# Side-chain requirements for a nanobody against an archaeal NADH:ubiquinone oxidoreductase subunit

A surface that mixes exposed hydrocarbon with charges and loop backbone poses a chemical dilemma: a binder must cover the nonpolar groups without stranding the polar ones away from water. The site studied here, formed by helices and loops, was such a surface. It belonged to the NADH:ubiquinone oxidoreductase 30kDa subunit domain-containing protein of a Candidatus Bathyarchaeota archaeon.

Target sequence: MKPMAGKTSLEEAVEKLKAGIGAENVLEVKYQPPRNVFVLVKTEKLKDAVSYIMKNLNYQYVITITGVDLIKQNQMEVIYHLTDYSNTISLRVRIPRDNPKVPTITDIIPGATLYEREVHDMFGIVFEGHPNLVKLLLPDGWPEDLHPLRKDVTVQQIRERLEEERKKGVRGI

Starting nanobody: QVQLQESGGGLVQPGGSLRLSCAASGSVSRIIFIGWYRQPPGKQREWVATIFGHGSIQYADSVKGRFAISRDNAKNTVYLQMNDLKPEDTAVYYCNALLIRSDSWGQGTQVTVSS

Computed backbone of the complex, before any changes:
């Protein structure tokens, strides 16, 4: 038998998280029924929050990690979707867009390794301390400074940059 | 690896509408972007509209406000809703997907806007 934890169970999890990492470090909470909550925390508390959610709340599985280009706010957001198989806590951090860096969580959750590489490929977010932050999805000849899901990158820019690399004889494009 | 099949073209009067479909064999989530180009009679192929793997959408200036691209992930299908069609929109419309290691094209579907 599985308790359907509903809103009250996620509210309890959020209150425990606030107690565990300090309520002042939890900047925003938004419930998304039936079993999701989005929690924005200070970036310097990211690893403490992930560790608490995994160890104390038993959310031990990372579903995925998503990047968001908040170009109008000149920020990037990284969202870590953690689950206990019944509920999901989507842990959010925001970082400056101009030099987007965030600590890796791979030392806490080794399964995050490939998700962080994907976000790096698509958005250019640097995960400091990642054991192997090299291209995962983008081919070897893809320009290192071209991150295709940034909102100021156009189809034409991608086509032009790839054609330039192809004329240089770069393989994989 | 990804195969693209267009449908929905045809003959339509000026001011009319058509909806093009591009069915993809394979996972659309592994595509960098997928979208539409068109080749008007006697002219070079030109870009129309594109949707990126994570949902961002871009349009050519000539079709903004008249065309809308969308995706149905459950059906692995990308749609181009074309409204307020003009004779200048007459072309063969091609679906295109840029993948990690390939640049896939459909066979094309003819759109003719004529009185």
């Amino acid at each position: 038998m599985k308790p359907m934890a509903g809103k009250t169970s996620l509210e309890e999890a959020v209150e425990k998280l606030k107690a565990g990492i300090g309520a002042e470090n939890v900047l925003e909470v938004k419930y998304q029924p039936p079993r999701n909550v989005f929690v924005l925390v200070k970036t310097e508390k990211l690893k403490d929050a992930v560790s608490y959610i995994m160890k104390n709340l038993n959310y031990q599985y990372v579903i995925t990690i998503t990047g968001v280009d908040l170009i109008k706010q000149n920020q990037m957001e990284v969202i870590y979707h953690l689950t206990d198989y019944s509920n999901t806590i989507s842990l959010r951090v925001r970082i400056p867009r101009d030099n987007p860096k965030v600590p890796t969580i791979t030392d806490i959750i080794p399964g995050a390794t490939l998700y962080e590489r994907e976000v790096h490929d698509m958005f250019g977010i640097v995960f400091e301390g990642h054991p192997n932050l090299v291209k995962l999805l983008l081919p070897d000849g893809w320009p290192e400074d071209l991150h295709p899901l940034r909102k100021d990158v156009t189809v034409q820019q991608i086509r032009e940059r790839l054609e330039e690399e192809r004329k240089k004889g770069v393989r994989g494009i | 690896q990804v195969q693209l099949q267009e449908s929905g073209g045809g003959l339509v009067q000026p001011g009319g509408s058509l909806r093009l479909s591009c069915a993809a064999s394979g996972s659309v989530s592994r595509i960098i972007f997928i979208g539409w180009y068109r080749q008007p009679p006697g002219k070079q192929r030109e870009w129309v509209a594109t949707i990126f793997g994570h949902g961002s959408i871009q349009y050519a200036d000539s079709v903004k406000g008249r065309f809308a691209i969308s995706r149905d992930n459950a059906k692995n299908t990308v749609y181009l809703q074309m409204n307020d069609l003009k004779p200048e929109d007459t072309a063969v419309y091609y679906c295109n997907a840029l993948l990690i290691r390939s640049d896939s094209w459909g066979q094309g579907t003819q759109v003719t806007v004529s009185s």

All structures were computed, and every binding outcome was a prediction from a modeled interface rather than a measurement. Numbering ran sequentially along each chain, not by an antibody scheme; residues cited up to 103 belong to the binder, and those from 118 onward to the target. Each trial was compared with the baseline, the best design up to that point.

## Trial 1. R101F

R101, in CDR3, only grazed target P139 and G172. In the model, R101F appeared to impair binding. No reliable pose emerged. Phenylalanine may have been poorly suited to a peripheral position where arginine could remain hydrated.

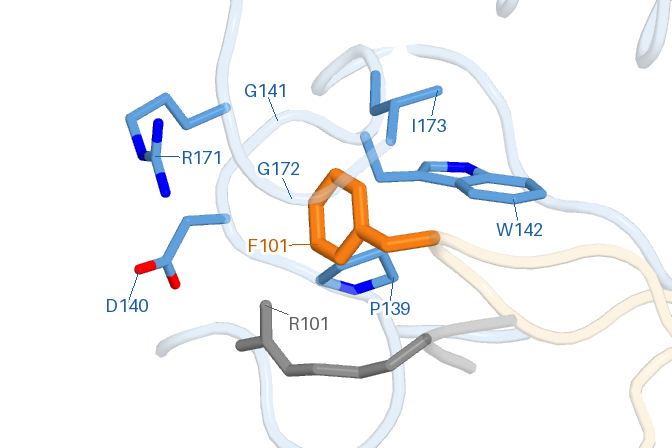
R101F near target P139, D140 and G172, with the old side chain gray, the new one orange and target residues blue. Throughout, dashed lines are the polar contacts of just the one model drawn; the text follows the consensus of the predictions, so the two can differ.

## Trial 2. I32F/F52N/I100L

I32 in CDR1 lay against target W142 and P148, F52 in CDR2 against L149, V155 and I158, and I100 in CDR3 against L137 and L138. Carrying I32F/F52N/I100L, the nanobody was predicted to be a weaker binder than the baseline. Its placement was uncertain. Putting polar asparagine into a hydrophobic patch was one plausible cost, although three nonpolar contacts changed together.

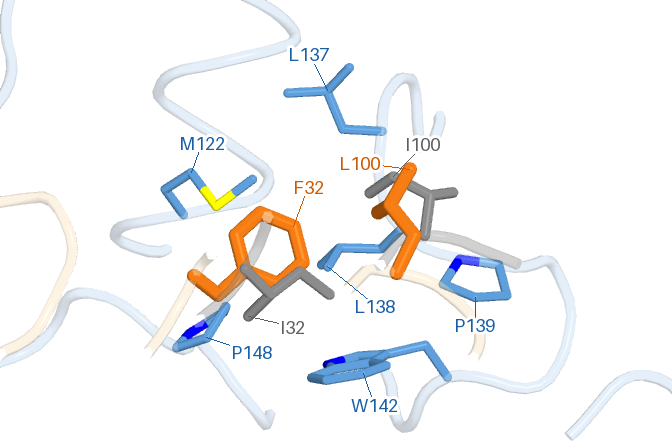
I32F and I100L with target L137, L138, W142 and P148.

## Trial 3. F52I

F52, resting on target L149, V155 and I158, was next changed alone. F52I tended to worsen predicted binding, and gave no dependable pose. Since isoleucine is also hydrophobic, the ring's reach or flat shape probably mattered.

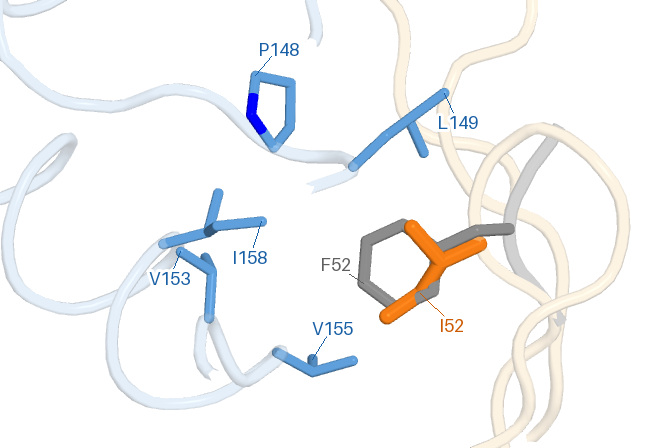
F52I beside target L149, V155 and I158.

## Trial 4. Q58E/N96S/R101K

Q58 in CDR2 hydrogen-bonded to the target backbone at V153 and V155 and touched T154. N96 in CDR3 hydrogen-bonded to target R159, while R101 brushed P139 and G172. Relative to the baseline, Q58E/N96S/R101K was expected to bind worse. The complex was poorly defined. Glutamate cannot donate hydrogen bonds as glutamine does, and serine may have been too short for R159, but neither effect was isolated.

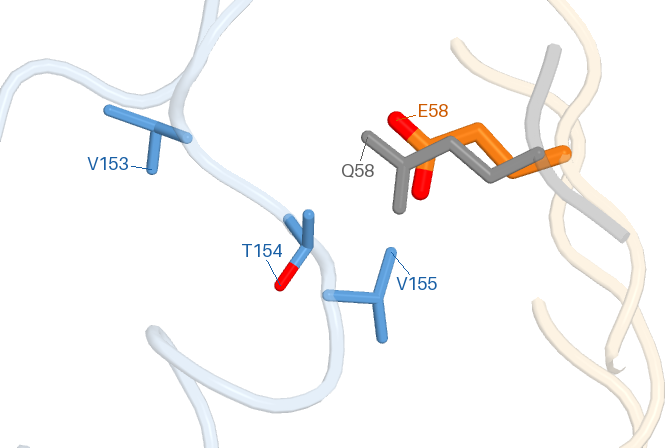
Q58E beside target V153, T154 and V155.

## Trial 5. R101K

Here only R101, with its glancing contacts to target P139 and G172, was replaced. The computed reading of R101K was no real difference in affinity, and the baseline was kept. Lysine made no lasting target contact, suggesting that arginine's were dispensable and that the loss in trial 4 came from the other substitutions.

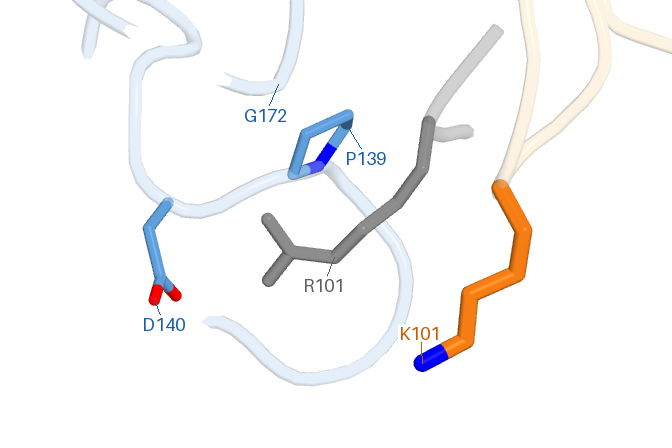
R101K near target P139, D140 and G172.

## Trial 6. R101L

Leucine was then tried in place of R101, at the margin near target P139 and G172. R101L was predicted to disfavor binding. The model settled on no clear pose. The contrast with lysine suggested that charge or polarity was useful here.

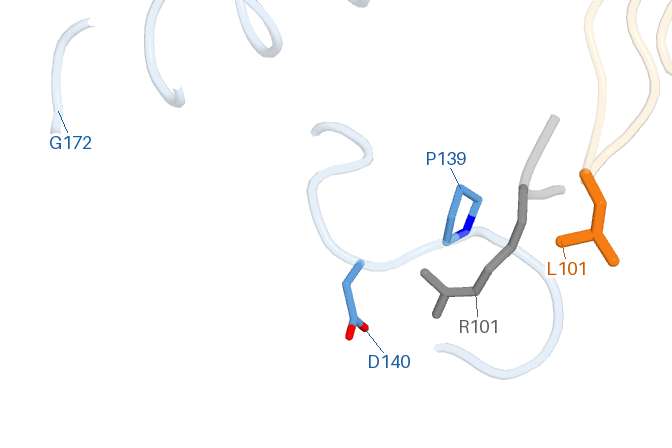
R101L with target P139, D140 and G172.

## Trial 7. R101I

The same arginine, skirting target P139 and G172, became β-branched isoleucine. R101I appeared to impair modeled binding, again without a trustworthy pose. Purely hydrocarbon side chains of differing shape had now fared alike, perhaps because this position stayed exposed to water.

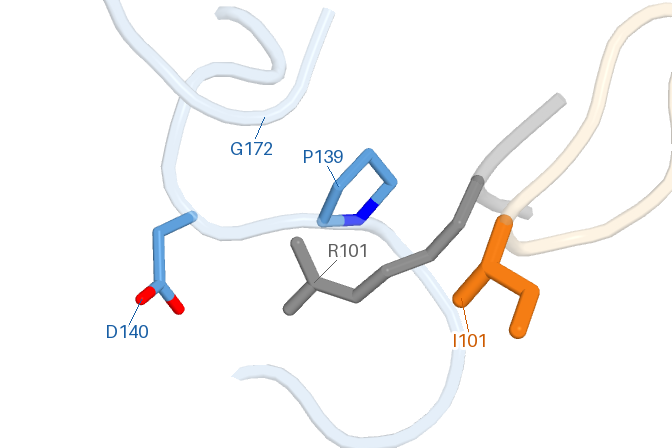
R101I alongside target P139, D140 and G172.

## Trial 8. F52L/Q58M/I100V

F52 covered target L149, V155 and I158, Q58 bonded to the V153 and V155 backbone, and I100 touched L137 and L138. With F52L/Q58M/I100V, the design was computed to be a weaker binder. It could not be placed with confidence. Loss of the ring, the amide or the longer aliphatic chain could each have contributed.

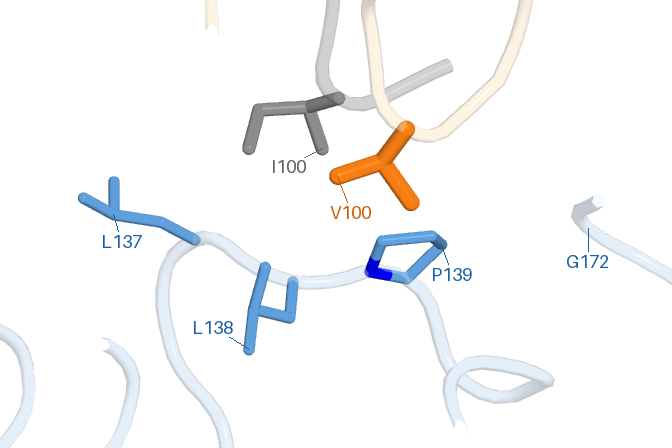
I100V near target L137, L138 and P139.

## Trial 9. L99M

L99 in CDR3 had no persistent contact with the target. L99M tended to improve predicted binding and became the baseline. Methionine made no steady contact either, but I100 gained target M122, while F52 gained T154 and lost I158. Any benefit was presumably indirect, and the contacts did not explain it.

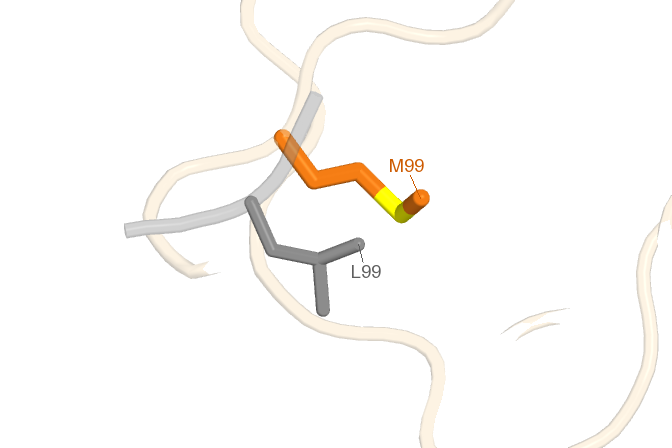
L99M, with no target residue close enough to be drawn.

## Trial 10. F33Y/F52W/N96S

F33 in CDR1 contacted target V155, I158 and R159, F52 touched T154 and V155, and N96 bonded to R159. Relative to the new baseline, F33Y/F52W/N96S was predicted to bind far worse. No credible pose was found. The enlarged aromatics may have crowded the target helix, and serine may have lost the bond to R159.

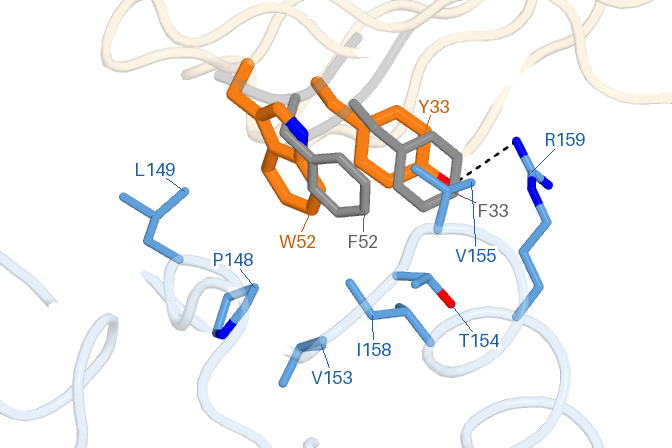
F33Y and F52W beside target V155, I158 and R159.

## Trial 11. R30Y/I32S/N96M

R30 in CDR1 formed a salt bridge with target E118, I32 lay on W142 and P148, and N96 bonded to R159. The computed verdict on R30Y/I32S/N96M was a large loss in affinity. The pose was unresolved. A charge, a hydrophobic contact and an amide had been removed together, so the cost could not be apportioned.

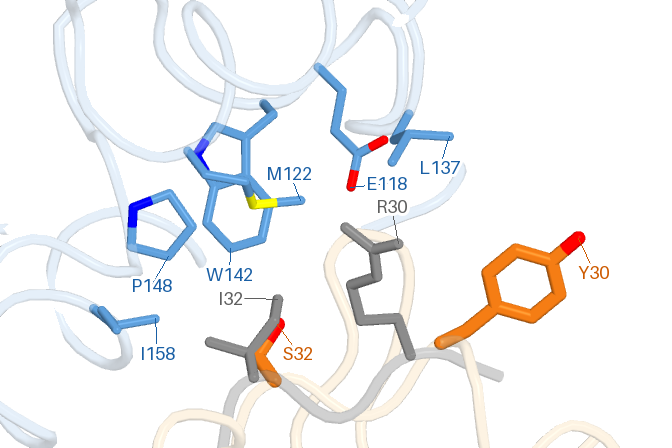
R30Y and I32S with target E118, W142 and P148.

## Trial 12. R30L/T50L/I100W

R30 paired with target E118, T50 in CDR2 touched V155, and I100 rested on M122 and L137. R30L/T50L/I100W strongly disfavored binding in the model, and yielded no convincing arrangement. Leucine could not preserve the salt bridge, and the added bulk at 50 and 100 may not have fitted.

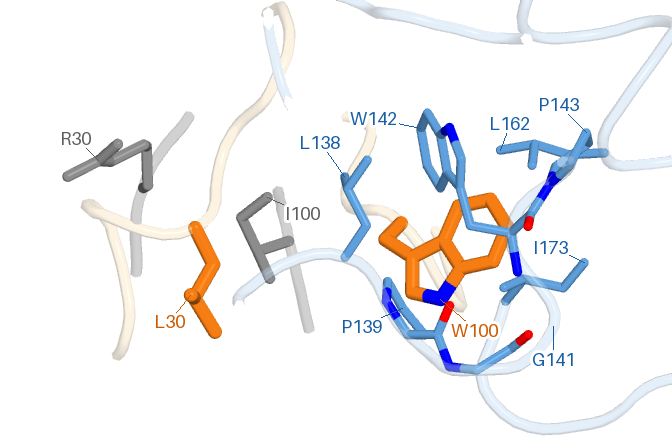
R30L and I100W, with target P139, W142 and L162 among the residues drawn.

## Trial 13. Q58K/I100M/R101Y

Q58 bonded to the target backbone at V153 and V155, I100 contacted M122 and L137, and R101 grazed L136, L137 and P139. Q58K/I100M/R101Y appeared to improve predicted binding and was carried forward.

The pose shifted. K58 hydrogen-bonded to the target backbone at P148, R150 and V153 and lay along L149. M100 nestled against P139, G141, W142 and L162, its backbone bonding to R166, while Y101 only brushed D140, G141 and R166. I32 exchanged P148 for P139, F52 gained P148 and L149, F33 left R159, and the R30 salt bridge disappeared.

Lysine's ammonium group suits loop carbonyls, and flexible methionine can follow an uneven surface. Tyrosine's hydroxyl may have supplied enough polarity at 101. No substitution could be credited individually.

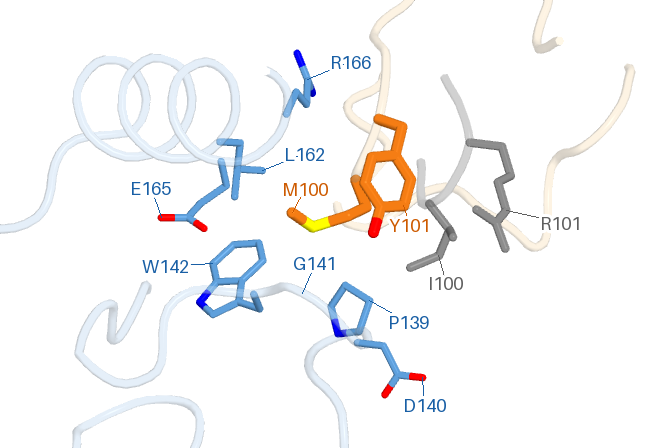
I100M and R101Y near target P139, W142, L162 and R166, with the old binder laid onto the new pose.

## Trial 14. S56I

S56 in CDR2 touched target L149. Carrying S56I, the nanobody was expected to bind more weakly than the baseline. Isoleucine still touched L149, but F52 no longer did, suggesting that the branched side chain crowded its neighbor.

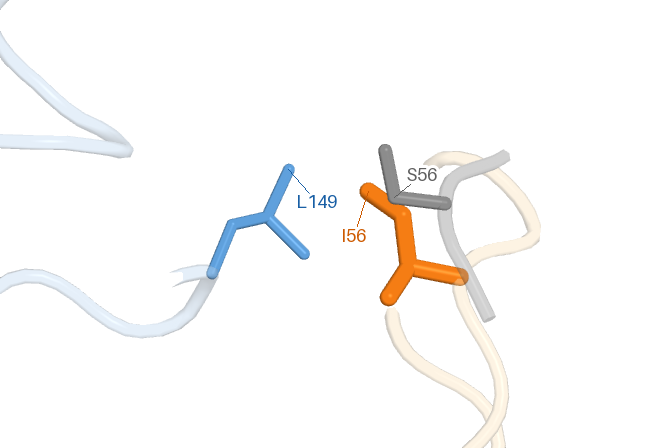
S56I beside target L149.

## Trial 15. K58Y

K58 bonded to the target backbone at P148, R150 and V153 and contacted L149. K58Y tended to worsen computed binding. In a shifted pose, Y58 kept L149, and both it and S56 hydrogen-bonded to target E118. Y37 replaced W47 on V155, F52 replaced H54 on M122, and S56 left L149. These new contacts apparently did not compensate for losing lysine's hold on the loop backbone.

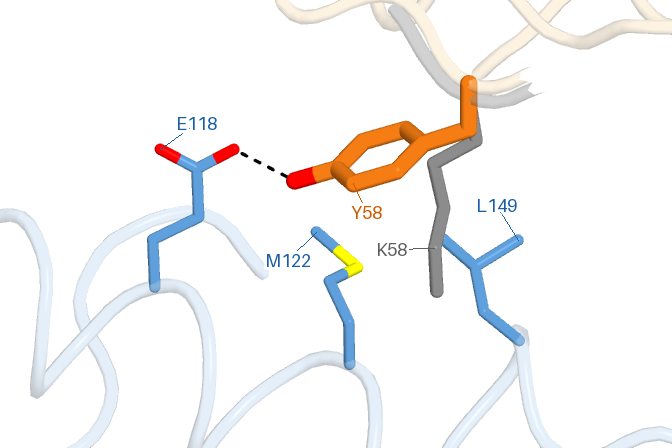
K58Y with target E118, M122 and L149, the old binder laid onto the new pose.

## Trial 16. F33I/K58G/N96Q

F33 lay on target V155 and I158, K58 held the loop backbone, and N96 bonded to R159. Relative to the baseline, F33I/K58G/N96Q was predicted to bind much worse, with no reliable pose. Glycine necessarily removed the side-chain bonds at 58, a likely cost, although the other substitutions may have added to it.

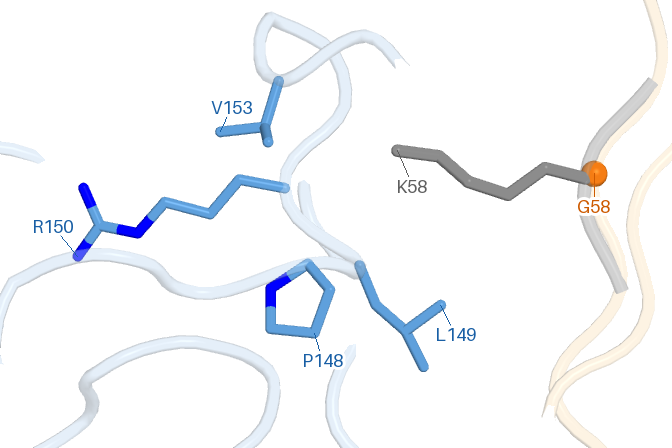
K58G near target P148, L149, R150 and V153.

## Trial 17. F33L/H54F/S56A

F33 contacted target V155 and I158, H54 in CDR2 touched M122 and L137, and S56 touched L149. The modeled reading of F33L/H54F/S56A was a gain in affinity, and it became the baseline. L33 made no steady contact, F54 rested on M122 and A56 kept L149. T50 gained V155 and F52 gained I158, but F52 and K58 left L149, and K58 lost its R150 bond. Phenylalanine suits a methionine neighbor, and the smaller residues may have allowed closer seating against the helix, though their contributions were not separated.

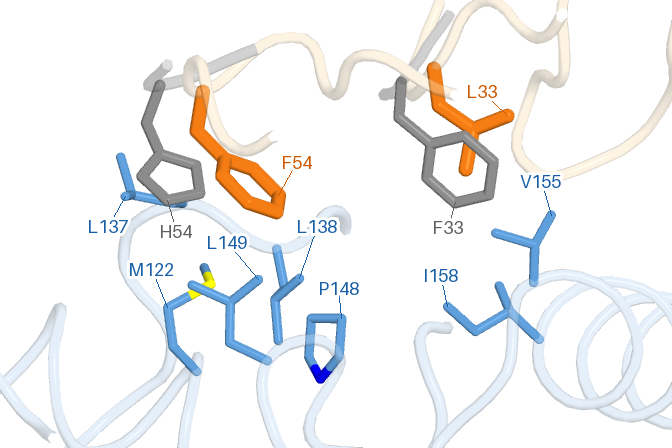
F33L and H54F with target M122, L137, V155 and I158.

## What the predictions favored

The best design overall combined F33L/H54F/S56A/Q58K/L99M/I100M/R101Y. It was predicted to bind far better than the start, with moderate confidence in its interface.

Final nanobody: QVQLQESGGGLVQPGGSLRLSCAASGSVSRIILIGWYRQPPGKQREWVATIFGFGAIKYADSVKGRFAISRDNAKNTVYLQMNDLKPEDTAVYYCNALMMYSDSWGQGTQVTVSS

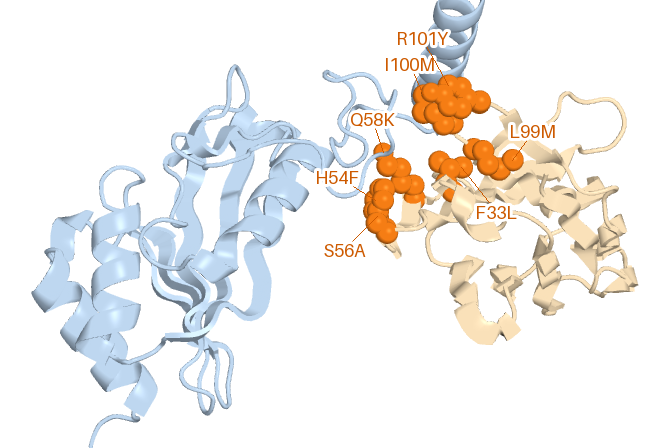
The final complex, with the target pale blue, the binder pale orange and side chains that differ from the start as orange spheres.

The predictions favored nonpolar cover matched to the available space: I32 and flexible M100 around target W142, L98 and M100 on L162, W47 and T50 on V155, F52 on P148 and I158, F54 on M122, and a small residue at 56 beside L149. Polar anchors complemented this packing. K58 bonded to the target's loop backbone, N96 and D103 engaged R159, and the binder backbone at 99, 100 and 102 met R166. Methionine was preferred to leucine at 99, although its side chain made no steady contact.

Single substitutions argued against isoleucine at 52 or 56, tyrosine in place of K58, and purely hydrocarbon side chains at 101. Replacing N96 was always accompanied by weaker predicted binding, but only in combinations, so the case for keeping it was less certain.